# Shaping a minibinder against a DjlA domain protein

The surface this binder covers is mostly helical, with hydrophobic side chains running between charged ones. It belongs to a co-chaperone DjlA N-terminal domain-containing protein from a Cellvibrionales bacterium, and the sequence may be just one domain of it. The binder has 65 residues and meets this surface with two helices. All structures and binding effects here are computed estimates, and none has been measured.

Target sequence: MFDKLAQLFSATKTPTETDEKKLSQLAATALLIELCRADNNVDEVEIAEVISIAQSTFGLSEQEAQVLLKEAEQKNNEATSLFEFTEIINSQFDKAAKYQLIKNIWQVAYADKKIDQHEDHLIRKVADLIYVGHGDFIRAKHEILAEQE

Starting binder: SSEEEEEVLREFRAYIGLLAELEREVREDGEDTPPARRFIRRLRRGFLKEYIREMREIRREEASQ

Computed backbone of the complex, before any changes:
Amino acid sequence: MFDKLAQLFSATKTPTETDEKKLSQLAATALLIELCRADNNVDEVEIAEVISIAQSTFGLSEQEAQVLLKEAEQKNNEATSLFEFTEIINSQFDKAAKYQLIKNIWQVAYADKKIDQHEDHLIRKVADLIYVGHGDFIRAKHEILAEQE
Amino acid sequence: SSEEEEEVLREFRAYIGLLAELEREVREDGEDTPPARRFIRRLRRGFLKEYIREMREIRREEASQ
């Protein structure tokens, strides 16, 4: 599902090794904060698995992971991302990659087989953020709808 | 592998970042309603479940080697 985006992220600017390690730790921090703040329906087993994977993937100590989790709990429900991904997508992604990104959002949205006009409007806002035209937006929607039938 | 895990994490970050930008947009446009918040949470949960599923698959494959 996500393989095409992985190729596109490899084309981003290459900082030094120290900068990359620091960016990876900040990304893990941002993800943990987002998970703890954003989804009350994520159960504790799923959160623990993400934390365990982040520890093994980024070399976080148990103490570092606990500090990040505590900080996420203290930030409550304020929606703040440590990273601006729209700028990266618009500067590094071509039209086909942006199309696939919108198509993947439709695929997740249709997982419960339910999309109303209000939800369609919200996905259009994402398409506008990354400059996906109306024709591609509609085509991506219909491709996913046809797969669900 | 560690490379596969990094790629999956990068993809997950892209979707979470876009959803955070969407949240900012709906607040700025005066559209930050309970239905909008519920939908964005649903998308985040969907991408989180995909992330966990893919990470579990990678770990199972590595454990069998």

Every mutation is in the binder. Each candidate is made from, and compared with, the best design so far, called the parent.

## Along the binder's second helix

What does L48R do? Predicted affinity is lower. In helix 2, Leu48 rests on target Val50, whereas arginine lies against target Cys36 and Val42 and forms a salt bridge with Glu46. In this parent, the charge pair apparently does not repay the lost hydrophobic contact.

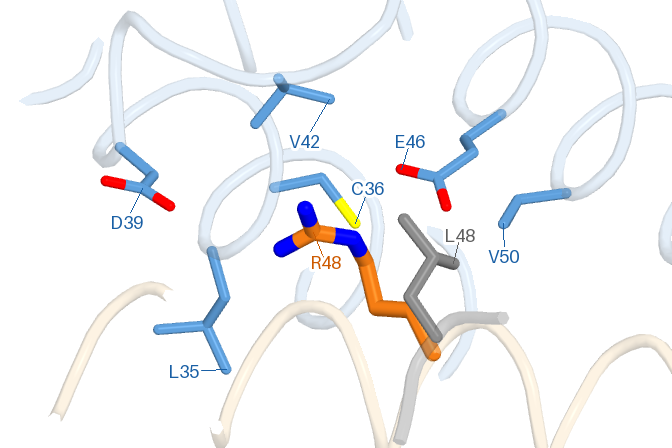
L48R near target Cys36, Val42, Glu46 and Val50, with the old side chain gray, the new one orange and target residues blue. Here and below, any dashes link polar atoms that lie close in one sampled model; the discussion ignores those that don't recur across predictions.

How does A36R fare? It is a much poorer predicted binder. Ala36 only grazes target His118 and Leu122, and arginine presses against both. The extra contact may amount to crowding, or put a charge too near the leucine.

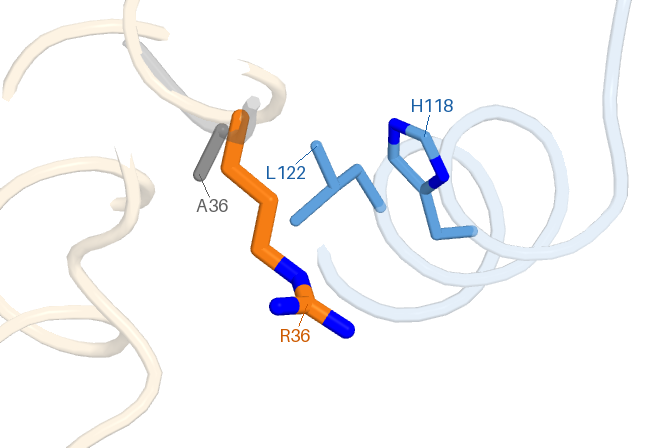
A36R beside target His118 and Leu122.

## Where both helices meet the target

What comes of E5D+Y15L+K49R? The predicted effect is positive, and this candidate becomes the parent. In helix 1, Leu15 keeps tyrosine's contacts with target Leu101, Asn104 and Ile105 but gives up the hydrogen bond to Asn104. In helix 2, Arg49 forms a salt bridge with target Glu46, which lysine hardly reached. Position 5 still just brushes target Thr57. The leucine or the new bridge could help, but neither is tested alone.

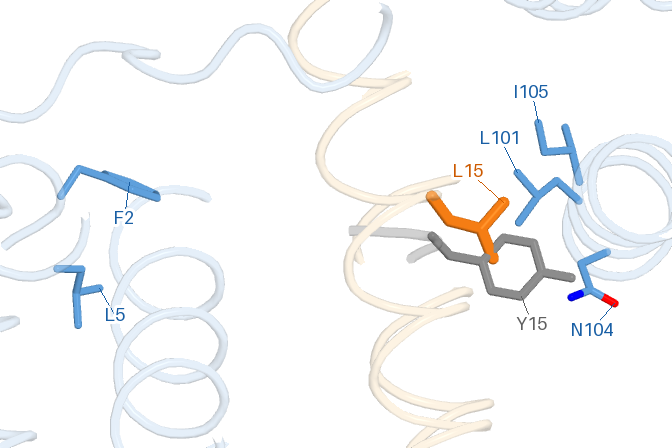
Y15L among target Leu101, Asn104 and Ile105.

And F12L+F39R+R59M? Predicted affinity is far lower, and the binder cannot be placed reliably. In the parent, Phe12 touches target Leu32, Arg59 makes little contact, and Phe39 sits among target Ile115, Glu119, Leu122 and Ile123. Putting a charge into that largely hydrophobic cluster is a plausible cause.

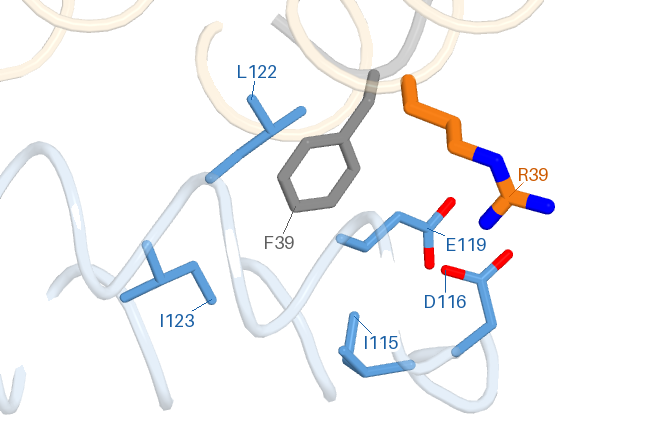
F39R near target Ile115, Glu119, Leu122 and Ile123, overlaid on the parent's pose.

What happens with R45Y? The predicted effect is strongly negative. Arg45 has a salt bridge with target Glu46 and a hydrogen bond to the Asn41 backbone. Tyrosine keeps neither and settles on target Leu35 as the binder shifts, suggesting that those polar links help position helix 2.

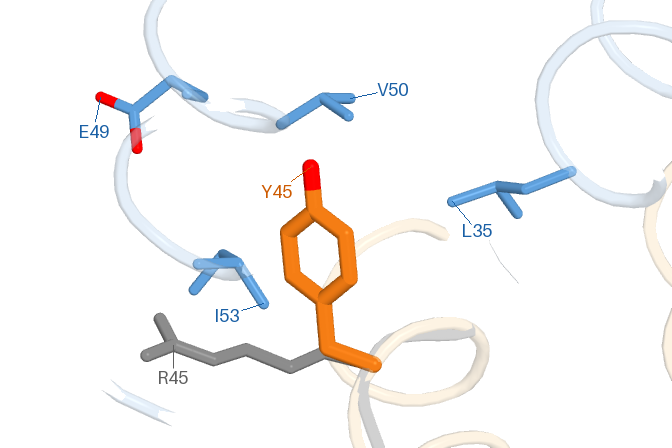
R45Y near target Leu35 and Val50, with the parent overlaid on the new pose.

Where does E21R+R24P+R45M+L48F lead? This is a far poorer predicted binder, with no dependable placement. Arg21 replaces an acid that lay near target Glu84, but Pro24 removes a salt bridge to that residue and probably disrupts helix 1. Met45 cannot pair with target Glu46, and Phe48 adds bulk where leucine meets target Cys36, Val42 and Val50. Several causes are possible.

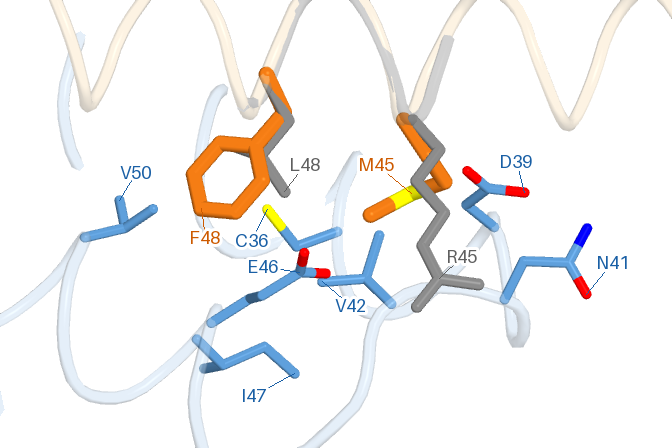
L48F and R45M near target Cys36, Asn41, Glu46 and Val50, overlaid on the parent's pose.

What about L22Q? Predicted affinity is much lower, and the binding position becomes uncertain. Leu22, in helix 1, nestles against target Leu122, Lys125 and Val126. Glutamine is similar in size but polar, so this spot appears to need a hydrophobic side chain.

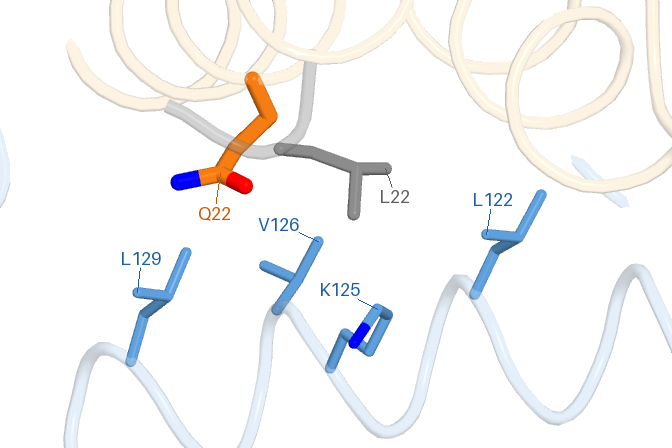
L22Q near target Leu122, Lys125 and Val126, overlaid on the parent's pose.

How does D5R+E11Q+I16M+R41Q compare? The predicted effect is negative. Arg5 makes fuller contact with target Thr57, Met16 stays on target Leu35, and position 41 remains peripheral. Gln11 loses glutamate's hydrogen bond to target Asn104, the clearest loss, though not a proven cause.

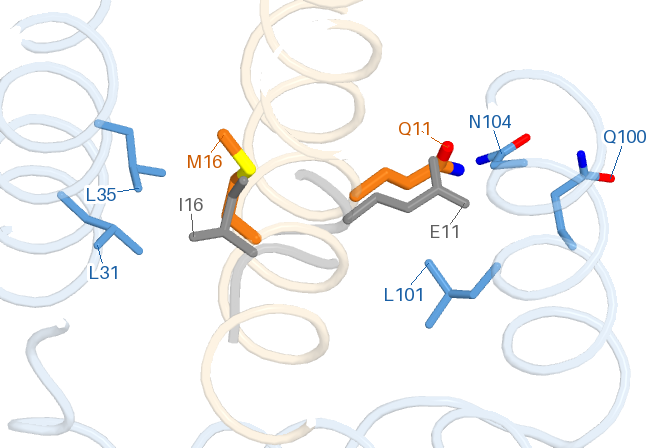
I16M and E11Q with target Leu35, Leu101 and Asn104.

What is the effect of L48Y? It gives a poorer predicted binder. Tyrosine keeps leucine's contacts with target Cys36, Val42 and Val50 and adds Leu32. Elsewhere, binder Leu9 leaves target Leu32 and binder Phe39 leaves target Ile115, so the ring may disturb the wider fit.

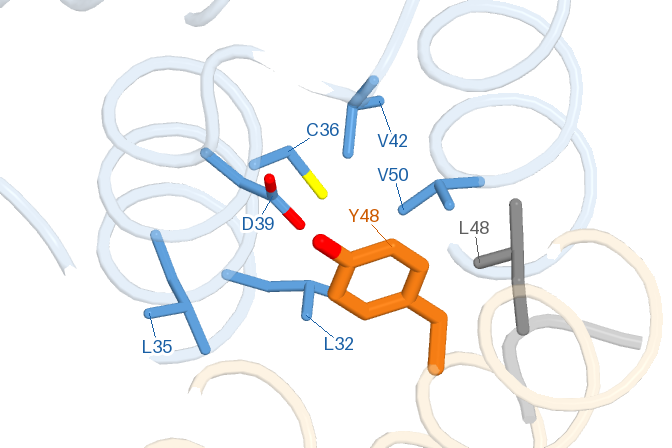
L48Y among target Leu32, Cys36, Val42 and Val50.

What follows from R10Y+E11A+A14D+F39W? Predicted affinity is far lower. Tyr10 trades target Phe93 for Ser24 and Ala28, and Ala11 loses the hydrogen bond to target Asn104. Asp14 pulls away from target Ile89, Phe93 and Leu101, hydrophobic neighbors that probably suit alanine better than a charge. Trp39 gains a hydrogen bond to target Glu119 but loses Ile115.

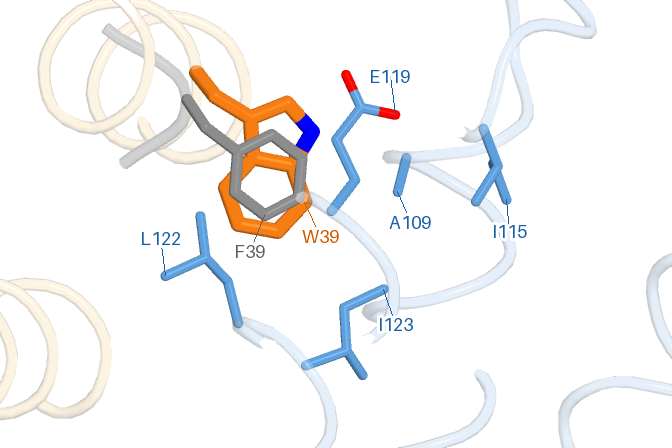
F39W near target Ile115, Glu119, Leu122 and Ile123.

## Along the binder's first helix

What does R13A bring? It is a better predicted binder and becomes the parent. Arg13 lies on target Leu31, while alanine touches target Phe9. Binder Asp5 now reaches target Phe58, and binder Glu21 reaches target Phe85. Removing a long, charged side chain may let helix 1 settle more comfortably.

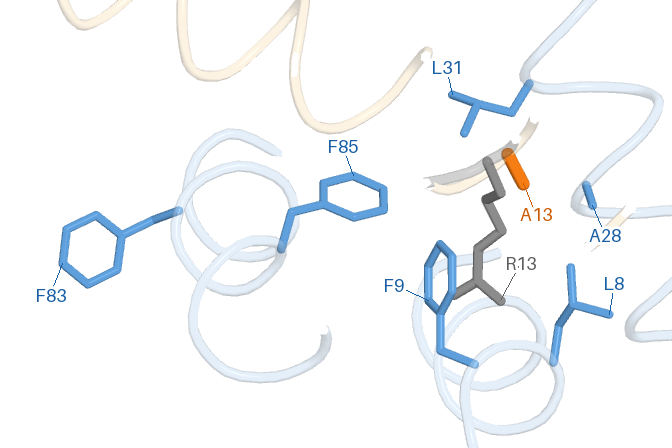
R13A with target Phe9, Leu31 and Phe85.

How does A20G+E21L+L22G turn out? The predicted effect is strongly negative. Position 20 has no lasting contact either way, and Leu21 exchanges target Phe85 for Leu82. Gly22 gives up leucine's close fit against target Leu122, Lys125 and Val126. That loss echoes L22Q, and the glycines may also loosen the helix.

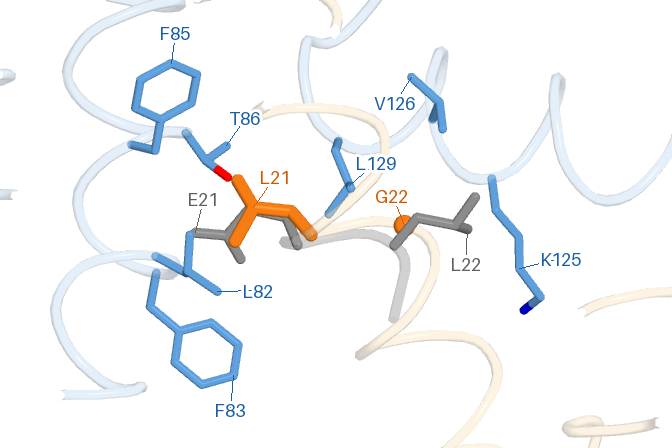
E21L and L22G near target Leu82, Thr86, Lys125 and Val126.

And E6F+L9A+L18E+F39Y? Predicted affinity is much lower, and no trustworthy complex emerges. Phe6 cannot keep glutamate's hydrogen bond to target Gln25, and Ala9 shortens a side chain that reached target Phe58. Glu18 puts charge where leucine meets target Ile89, Val126 and Ile130, while Tyr39 adds a hydroxyl to a hydrophobic cluster in contact with helix 2. Any of these could contribute.

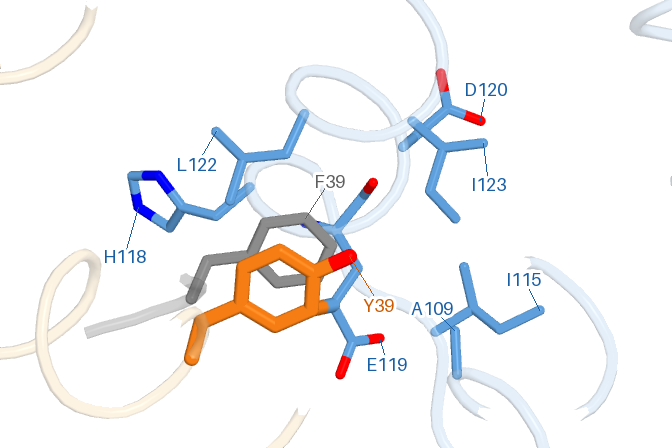
F39Y near target Ile115, Leu122 and Ile123, overlaid on the parent's pose.

## The hydrophobic face and its charged neighbors

What happens with D5E+L9F+E21R+L48R? Predicted affinity is higher, making this candidate the parent. Glu5 gains a hydrogen bond to target Thr57, and Phe9 fits against target Ala27, Ala54 and Phe58. Arg21 moves from target Phe85 and Thr86 to Phe83 and Leu129. Arg48 forms salt bridges with target Glu34, Asp43 and Glu46 while staying on Val50. L48R alone lowered predicted affinity in the starting binder, so its value probably depends on the surrounding residues and pose.

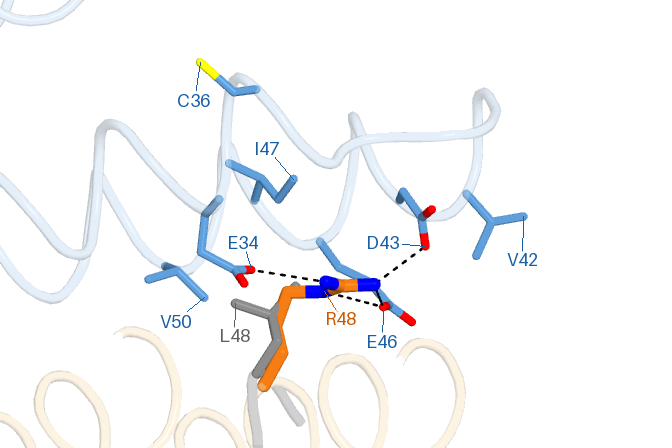
L48R among target Glu34, Asp43, Glu46 and Val50.

How does R21L+E25A+R48K do? It is a poorer predicted binder. Leu21 shifts to target Leu82 and Phe85, and Ala25 loses target Leu129. Lys48 keeps the positive charge but touches target Cys36 and makes none of arginine's salt bridges. Arginine's broader charged tip may span those acids better, although the other mutations could share the blame.

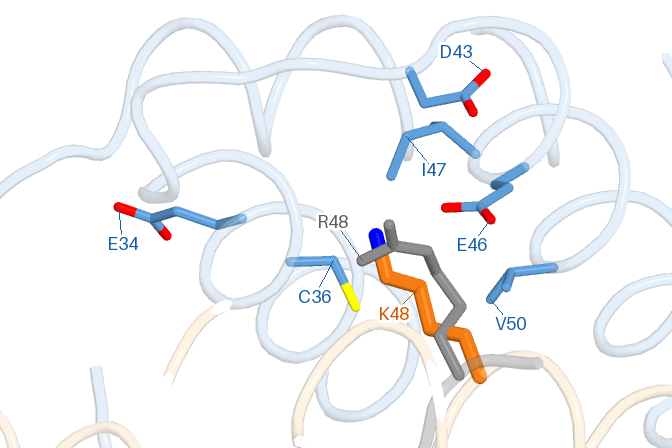
R48K near target Glu34, Cys36, Asp43 and Glu46.

What about F9L+R10L+E11D+I16M? The predicted effect is negative. Leu9 loses target Ala27, and Leu10 loses arginine's hydrogen bond to the target Gln92 backbone and most of its contact with Phe93. Asp11 stays on target Leu101, while Met16 moves from target Ile33 and Glu34 to Leu32. The start of helix 1 seems less well held.

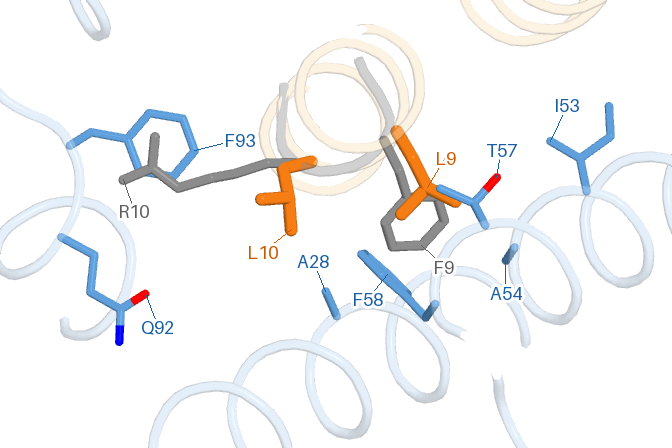
F9L and R10L near target Ala54, Phe58, Gln92 and Phe93.

Where does L18K+E23M+F47L+R48E lead? Predicted affinity is far lower, with the binder's position unresolved. Lys18 brings charge to a hydrophobic site, Met23 removes a salt bridge with target Arg37, and Leu47 replaces the ring resting on target Ile105 and Val108. Glu48 would probably repel the acids that arginine pairs with.

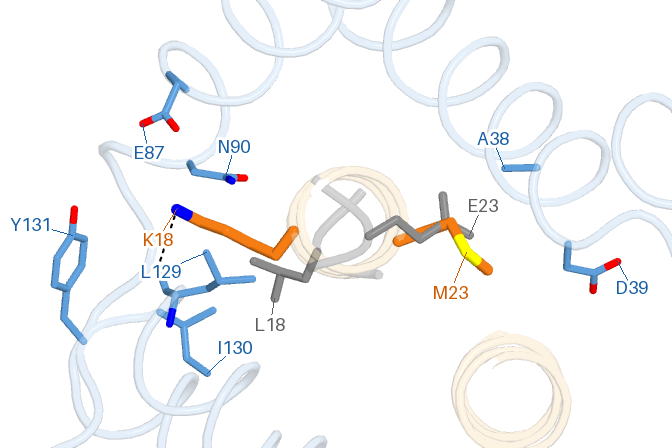
L18K and E23M with target Asp39, Leu129 and Ile130.

What comes of L15F+I16L+R41K+R44N? This is a much poorer predicted binder. Phe15 keeps leucine's partners, while Leu16 moves from target Ile33 and Glu34 to Leu32 and Leu35. Lys41 loses the salt bridge with target Asp39, and Asn44 lets go of target Glu34 and Arg37. These losses may add up, but the contacts do not single out a cause.

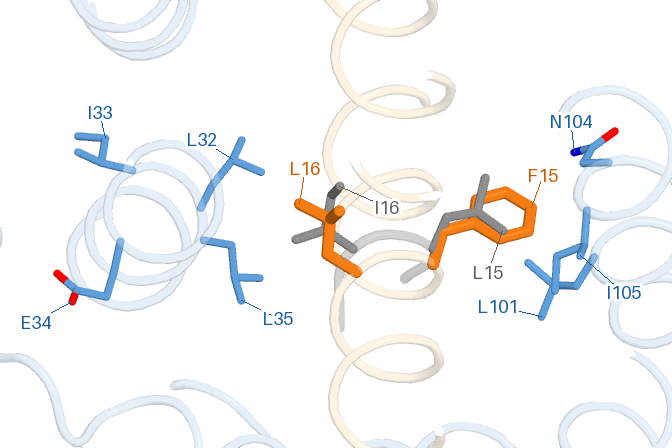
L15F and I16L near target Leu32, Ile33, Leu101 and Ile105.

## The interface as a whole

The best design comes from E5D+Y15L+K49R, then R13A, then D5E+L9F+E21R+L48R. Its predicted affinity is far higher than the starting binder's, and its interface is modelled with confidence.

Final binder: SSEEEEEVFREFAALIGLLARLEREVREDGEDTPPARRFIRRLRRGFRREYIREMREIRREEASQ

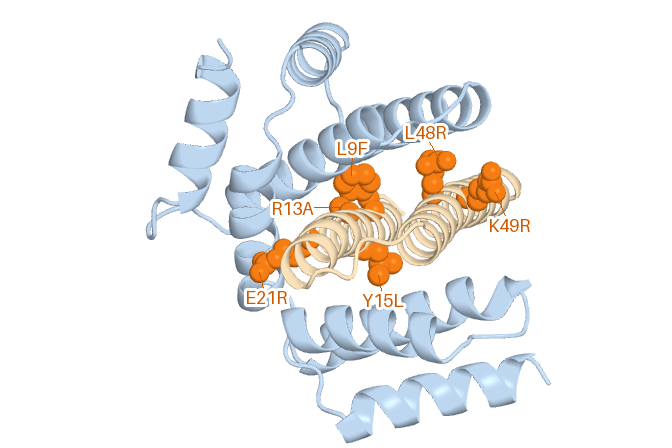
The final complex, with the target pale blue, the binder pale orange and side chains that differ from the start as orange spheres.

On helix 1, the predictions favor a hydrophobic face. Binder Leu22 against target Lys125 and Val126 has the most direct support, along with a small alanine at position 13. Evidence from combined mutations points to binder Phe9 by target Phe58, Ala14 by Phe93, Leu15 by Ile105, and Leu18 by Ile89 and Ile130.

On helix 2, they favor a small residue at 36 and arginine at 45, which pairs with target Asp39 and Asp43 in the final design. Less directly, they support binder Phe39 by target Leu122 and Ile123, and arginines at 48 and 49 facing target Glu46, with Arg48 favored only in the later combination.

The predictions argue against polar or charged side chains at 14, 18 and 22, arginine at 13, 36 or 39, tyrosine at 45 or 48, and probably proline or glycine within helix 1.